Side-chain changes in a minibinder for a plasminogen kringle

The target is a kringle domain of pig plasminogen, the precursor of the clot-dissolving enzyme plasmin. The site is mostly loops, bearing both charged and hydrophobic side chains, with aromatic residues on neighbouring strands.

Target sequence: CKTGNGKNYRGTTSKTKSGVICQKWSVSSPHIPKYSPEKFPLAGLEENYCRNPDNDEKGPWCYTTDPETRFDYCDIPEC

Starting binder: SERLRRERLAFYGRLLVLIEAARGSDEGLEALASRFQAFVREKGPERDPEVRALRNLVQQRLLEYMRPLKQQ

The two are predicted to dock like this:
């Protein structure tokens, strides 16, 4: 579960709200990430887990494995 | 040492000023993010609570100001 915008969410949900599997933060295919663990090693960008590094008001998100959808939000329940 | 602590505080404080000035500049923010990452990697874990708090603030500002780039 998340609190606020989920900027401190560190759970393991790895699918978007529409069910698309998240791309790993550390890879550059299908999408080249602007937020990566290489650039921001302290930002909690683990595996392909939904995260909110930019404190987006819509909550945790990920780059998606669908080449036609760069990123999408995840459905993380409130605590 | 106190001198090393002050050096780290000065670096992060200066970086915050530069980040504010670079707001809206994609290339500027990316360059500052690279400087931040390199300094953090060089210095390793941060034990001083005040330095750690300032470092975390710098990271948060970079991450938030770079938000328009996630669509690119």
């Amino acid at each position: 579960c998340k609190t606020g915008n989920g900027k401190n969410y560190r759970g393991t949900t790895s699918k978007t709200k529409s069910g698309v599997i998240c791309q790993k933060w550390s890879v550059s295919s299908p999408h080249i990430p602007k937020y990566s663990p290489e650039k921001f090693p302290l930002a909690g960008l683990e595996e392909n887990y939904c995260r909110n590094p930019d404190n987006d008001e819509k909550g945790p998100w990920c780059y998606t494995t669908d080449p036609e959808t760069r990123f999408d939000y995840c459905d993380i329940p409130e605590c | 040492s106190e001198r090393l602590r002050r050096e780290r505080l000065a670096f992060y404080g200066r970086l915050l000023v530069l980040i504010e000035a670079a707001r809206g500049s994609d290339e500027g923010l990316e360059a500052l993010a690279s400087r931040f990452q390199a300094f953090v990697r060089e210095k390793g874990p941060e034990r001083d609570p005040e330095v750690r708090a300032l470092r975390n603030l710098v990271q948060q500002r970079l991450l938030e100001y770079m938000r328009p780039l996630k669509q690119q």

The 72-residue binder meets the site mainly through its second and third helices. Nothing here is measured: all structures and effects on binding are a model's predictions. Each design is made from the best one so far, called the template.

1. Q: What happens when the binder's third helix takes two changes, leucine 63 to alanine and leucine 69 to phenylalanine? A: Predicted binding is slightly improved, and this becomes the template. Ala63 keeps the backbone hydrogen bond to target Tyr35 and still touches Phe40, but loses leucine's packing against Tyr35 and Pro53. Phe69 only grazes target Lys34, which gains a salt bridge to binder Asp26. Neither change can be credited alone.

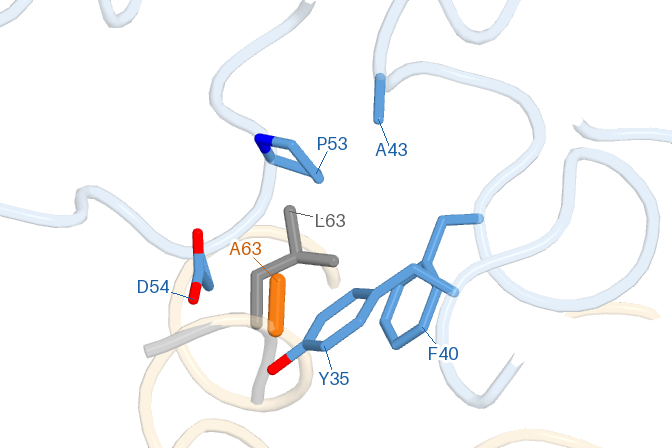
Leucine 63 to alanine, with the old side chain gray, the new one orange, and target residues including Tyr35, Phe40 and Pro53 blue. Dashes in these pictures mark polar contacts in a single prediction; some don't hold up in repeat predictions, and the text doesn't count them.

2. Q: What about phenylalanine 69 to glycine with glutamine 71 to tyrosine? A: This is a far poorer predicted binder. In the template, Phe69 brushes target Lys34, while Gln71 makes a backbone hydrogen bond to target Arg70 and rests against Phe71. The altered binder cannot be placed reliably. Glycine may loosen the end of the helix, though tyrosine could also be responsible.

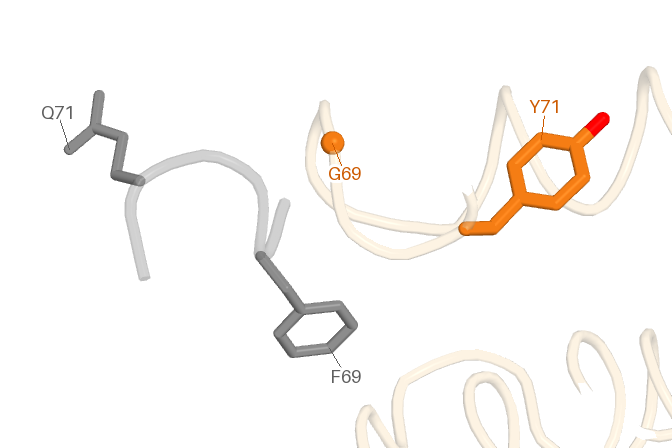
Glutamine 71 to tyrosine and phenylalanine 69 to glycine, with the old binder overlaid on the new pose and no target residue near enough to draw.

3. Q: Suppose we change glutamine 37 to glycine, glutamine 60 to glutamate and glutamine 71 to aspartate? A: Together they are expected to help greatly, and all enter the template. In the third helix, Glu60 turns a hydrogen bond with target Lys7 into a salt bridge. Gly37, in the second helix, stays at the fringe of the interface, while nearby binder Arg41 gains a hydrogen bond to the backbone of target Glu38. Asp71 largely lets go of target Arg70 and Phe71. The new charge pair is a plausible contributor, but its effect is not isolated.

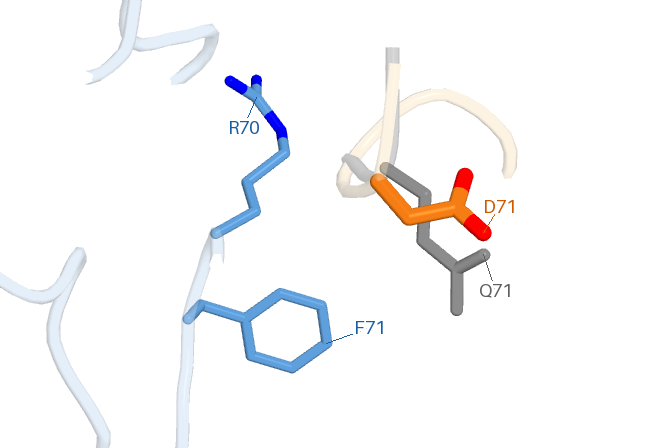
Glutamine 71 to aspartate, beside target Arg70 and Phe71.

4. Q: How does asparagine 56 to aspartate fare in the third helix? A: Predicted binding is about unchanged, so the template stays. Either side chain only skims target Leu42, which probably leaves the added charge little to act on.

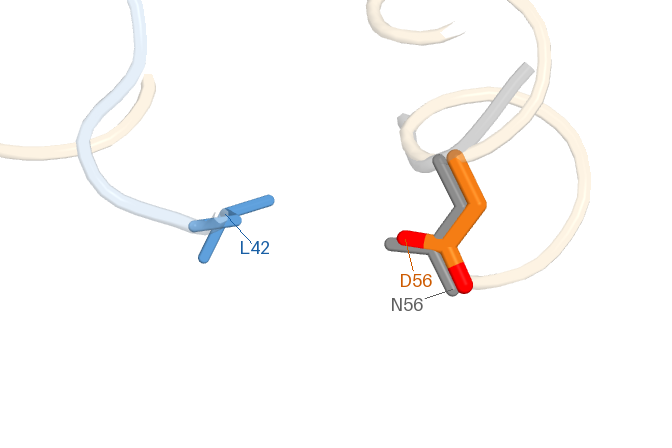
Asparagine 56 to aspartate, near target Leu42.

5. Q: And aspartate 71 to tryptophan, in the binder's tail? A: It is predicted to be harmless but no real help, and is not kept. Where aspartate hardly makes contact, tryptophan lies against target Phe71 and forms a backbone hydrogen bond to target Arg70. Closer contact here seems to be worth little.

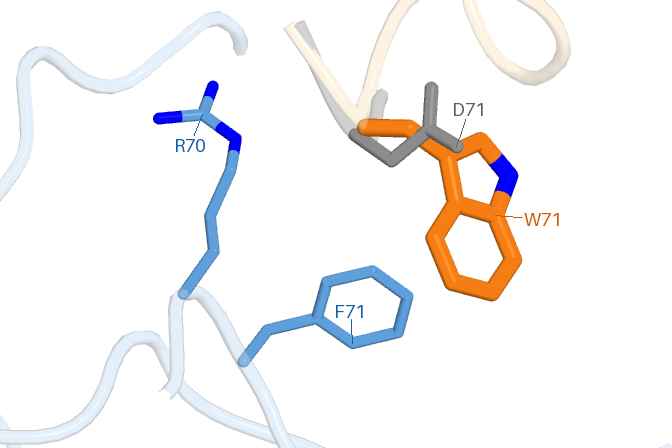
Aspartate 71 to tryptophan, with target Arg70 and Phe71.

6. Q: What does methionine 66 to glutamine do in the third helix? A: It is expected to hurt, and methionine stays. Glutamine preserves the contacts with target Tyr35 and Phe40 but loses the one with Lys34, and binder Leu62 comes away from target Phe40. A polar amide probably suits this aromatic surface less well than methionine's flexible, hydrophobic chain.

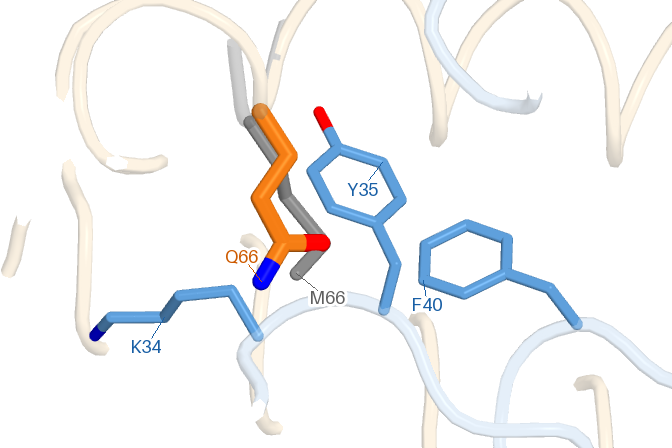
Methionine 66 to glutamine, among target Lys34, Tyr35 and Phe40.

7. Q: What follows from glutamate 30 to tryptophan with lysine 70 to glutamine? A: Predicted binding is sharply reduced, and the model finds no dependable arrangement. In the template, Glu30 on the second helix pairs with target Lys34 and Lys39. Lys70, ending the third helix, lies against target Tyr35, Trp61 and Phe71 and forms salt bridges with Asp54 and Asp56. Neither replacement is charged, and this design cannot separate their effects.

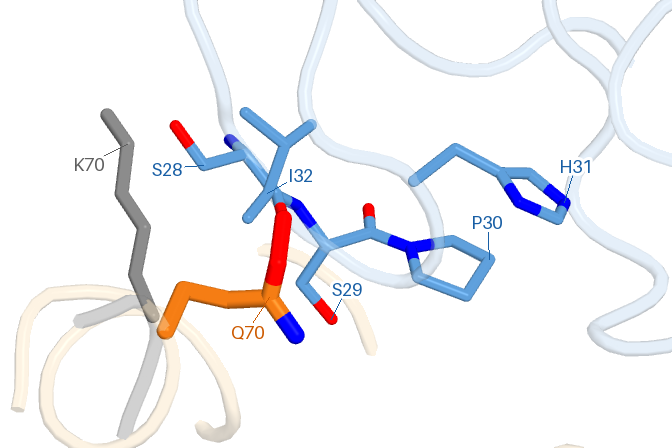
Lysine 70 to glutamine, with the old binder overlaid on the new pose near target Ser28 through Ile32.

8. Q: What about lysine 70 to valine alone? A: This is predicted to be very harmful, again leaving the binder's placement uncertain. Kringles commonly hold a lysine with its carbon chain against aromatic rings and its amine against acidic residues, just as the template's Lys70 sits. Short, uncharged valine presumably cannot do that job, and losing lysine may be enough to explain the previous design too.

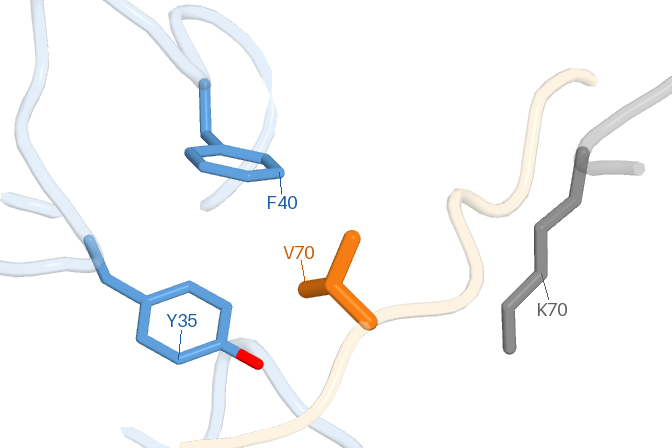
Lysine 70 to valine, with the old binder overlaid on the new pose near target Tyr35 and Phe40.

9. Q: How do arginine 41 to asparagine, glutamate 64 to histidine and arginine 67 to phenylalanine fare together? A: They give a much poorer predicted binder with no trustworthy pose. The template's Arg41 bonds to the backbone of target Glu38, and its Glu64 scarcely reaches the target. Its Arg67 makes a salt bridge and a hydrogen bond with target Asp54, which a phenylalanine ring cannot reproduce. That loss is a likely cause, although the other changes may share the blame.

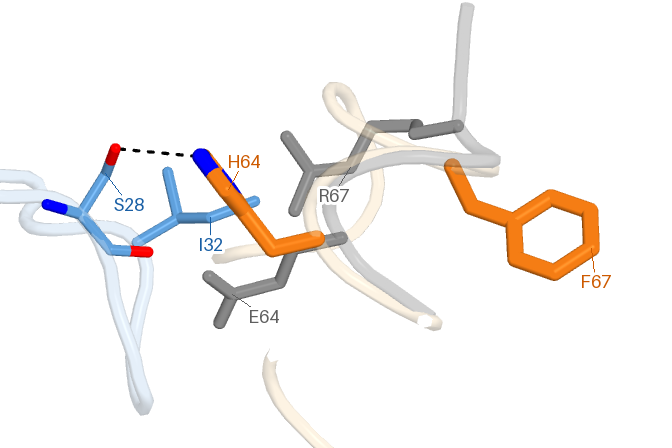
Glutamate 64 to histidine and arginine 67 to phenylalanine, with the old binder overlaid on the new pose near target Ser28 and Ile32.

10. Q: What if we combine glycine 37 to alanine, asparagine 56 to aspartate and glutamine 59 to histidine? A: The combination is predicted to be neutral, and the template stands. Ala37 settles against target Lys39 and Pro41, while Asp56 remains peripheral. His59 retains glutamine's contacts with target Phe40 and Leu42 and adds Ala43. Binder Ala33, Arg41 and Leu62 lose packing, perhaps offsetting these gains.

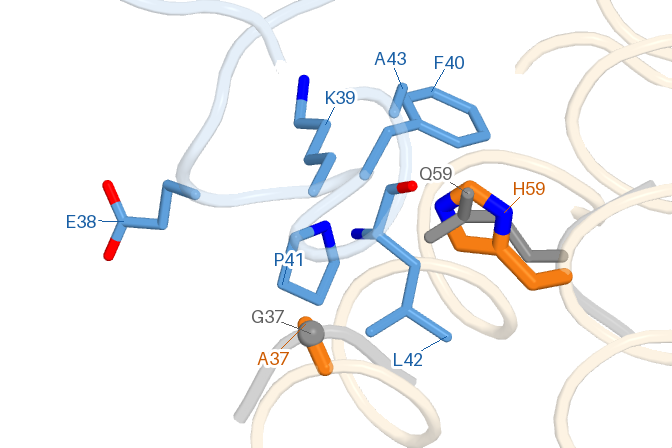
Glutamine 59 to histidine and glycine 37 to alanine, along target Glu38 through Ala43.

11. Q: What is the effect of aspartate 26 to alanine in the second helix? A: The result is a better predicted binder and the new template. The salt bridge to target Lys34 disappears, and alanine makes no lasting contact. Binder Glu30 also trades its salt bridge with that lysine for packing. These contacts do not explain the gain.

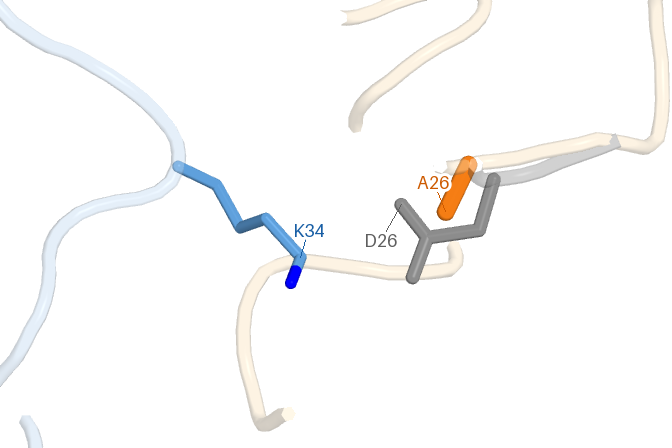
Aspartate 26 to alanine, near target Lys34.

12. Q: And reversing a charge, glutamate 30 to lysine? A: Predicted binding is essentially unchanged, and glutamate stays. Lys30 gives up the contact with target Lys34 and lies against Lys39 without a salt bridge, while binder Gln72 gains backbone hydrogen bonds to target Lys34 and Arg70. A negative charge at position 30 appears dispensable.

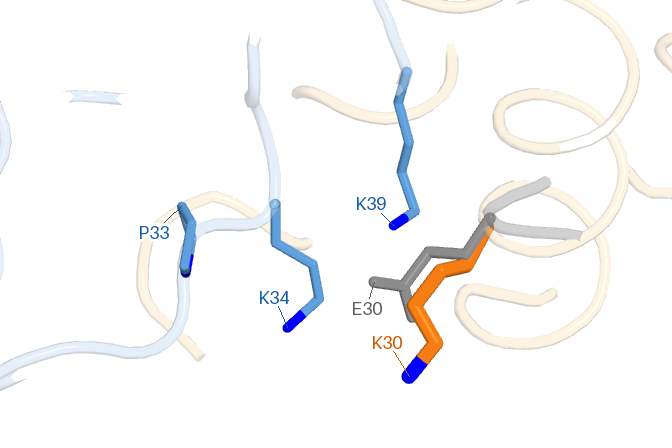
Glutamate 30 to lysine, with target Pro33, Lys34 and Lys39.

13. Q: What does aspartate 71 to asparagine do? A: It is expected neither to help nor to hurt, and is not carried forward. The neutral amide rests on target Phe71, which aspartate only grazes. As with tryptophan, extra packing from the tail seems to matter little.

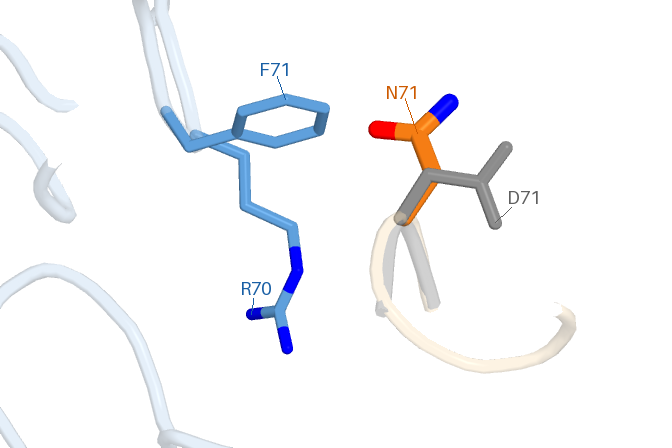
Aspartate 71 to asparagine, beside target Arg70 and Phe71.

14. Q: How about arginine 55 to tyrosine in the third helix? A: It is expected to hurt badly, so arginine stays. Both side chains lean on target Leu42, and binder Glu30 and Arg41 even gain salt bridges, so the contacts do not account for the drop. Arginine's charge or its role within the binder might matter.

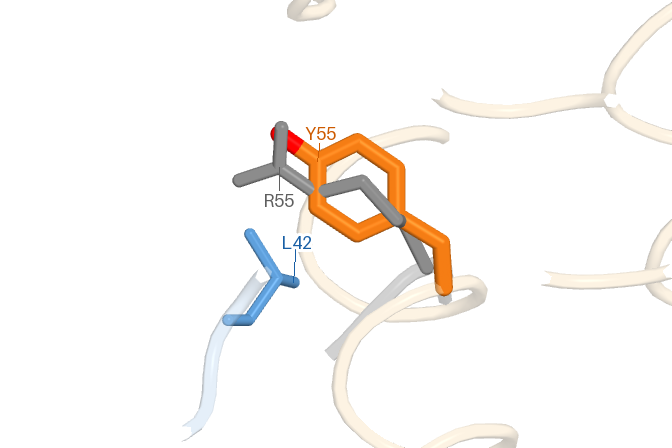
Arginine 55 to tyrosine, next to target Leu42.

15. Q: What comes of glutamate 30 to leucine, asparagine 56 to aspartate and glutamine 59 to histidine? A: Predicted binding is much the same, and none is kept. Leu30 touches target Lys34 and Lys39 without charge pairing, Asp56 still skims target Leu42, and His59 again adds target Ala43. Binder Arg41 loses its hydrogen bond to target Glu38. The three changed positions appear tolerant, at least in combination.

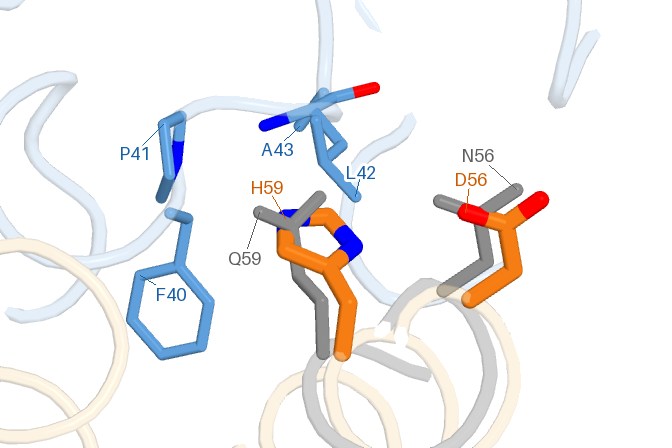
Glutamine 59 to histidine and asparagine 56 to aspartate, along target Phe40 through Ala43.

16. Q: What happens with alanine 63 to leucine? A: It is predicted to be slightly helpful and joins the template. Leucine keeps the backbone hydrogen bond to target Tyr35 and extends the packing from Phe40 to Tyr35, Ala43 and Pro53, probably filling this hydrophobic patch better. This hints that alanine is not the source of the first design's gain, though the surrounding sequence now differs.

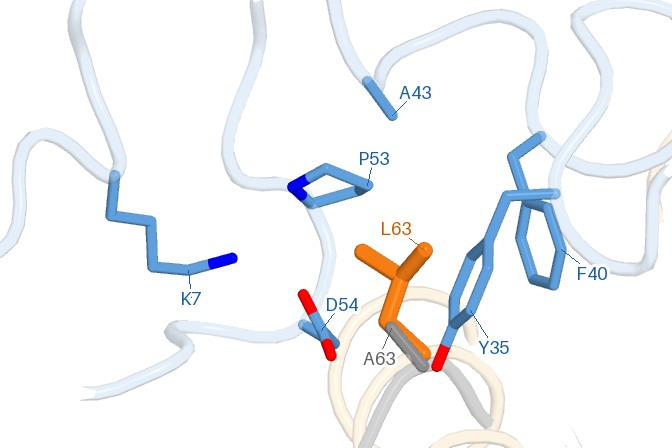
Alanine 63 to leucine, with target residues including Tyr35, Phe40, Ala43 and Pro53.

The best design overall is this last template: SERLRRERLAFYGRLLVLIEAARGSAEGLEALASRFGAFVREKGPERDPEVRALRNLVQERLLEYMRPFKDQ

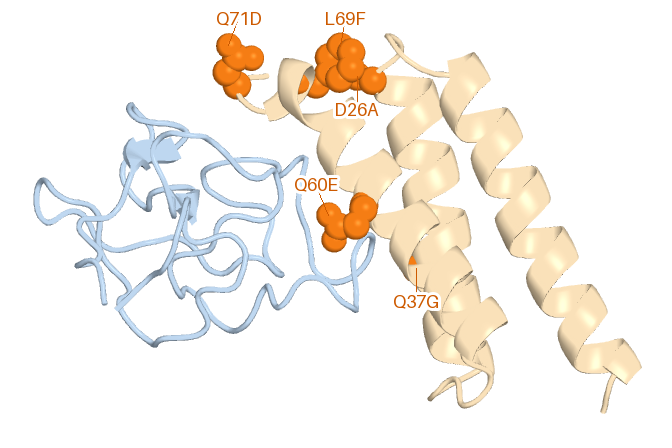
The final complex, with the target pale blue, the binder pale orange and side chains that differ from the start as orange spheres.

It is a far better predicted binder than the start, with a confidently modelled interface. It carries aspartate 26 to alanine, glutamine 37 to glycine, glutamine 60 to glutamate, leucine 69 to phenylalanine and glutamine 71 to aspartate.

What, then, does this target want? The predictions favor lysine at binder position 70, reaching past target Tyr35, Trp61 and Phe71 to Asp54 and Asp56, and arginine at 55, for reasons less clear. They favor sizeable hydrophobic side chains, binder Leu63 and Met66, on the surface around target Tyr35. They also support binder Glu60 facing target Lys7, Arg67 facing target Asp54 and Arg41 facing target Glu38, although that evidence comes from combined changes.

Binder positions 30, 56 and 71 tolerate some variety, and alanine is preferred to aspartate at 26. The predictions argue against a short or neutral side chain at 70, tyrosine at 55, a polar amide at 66, and glycine at 69 paired with tyrosine at 71.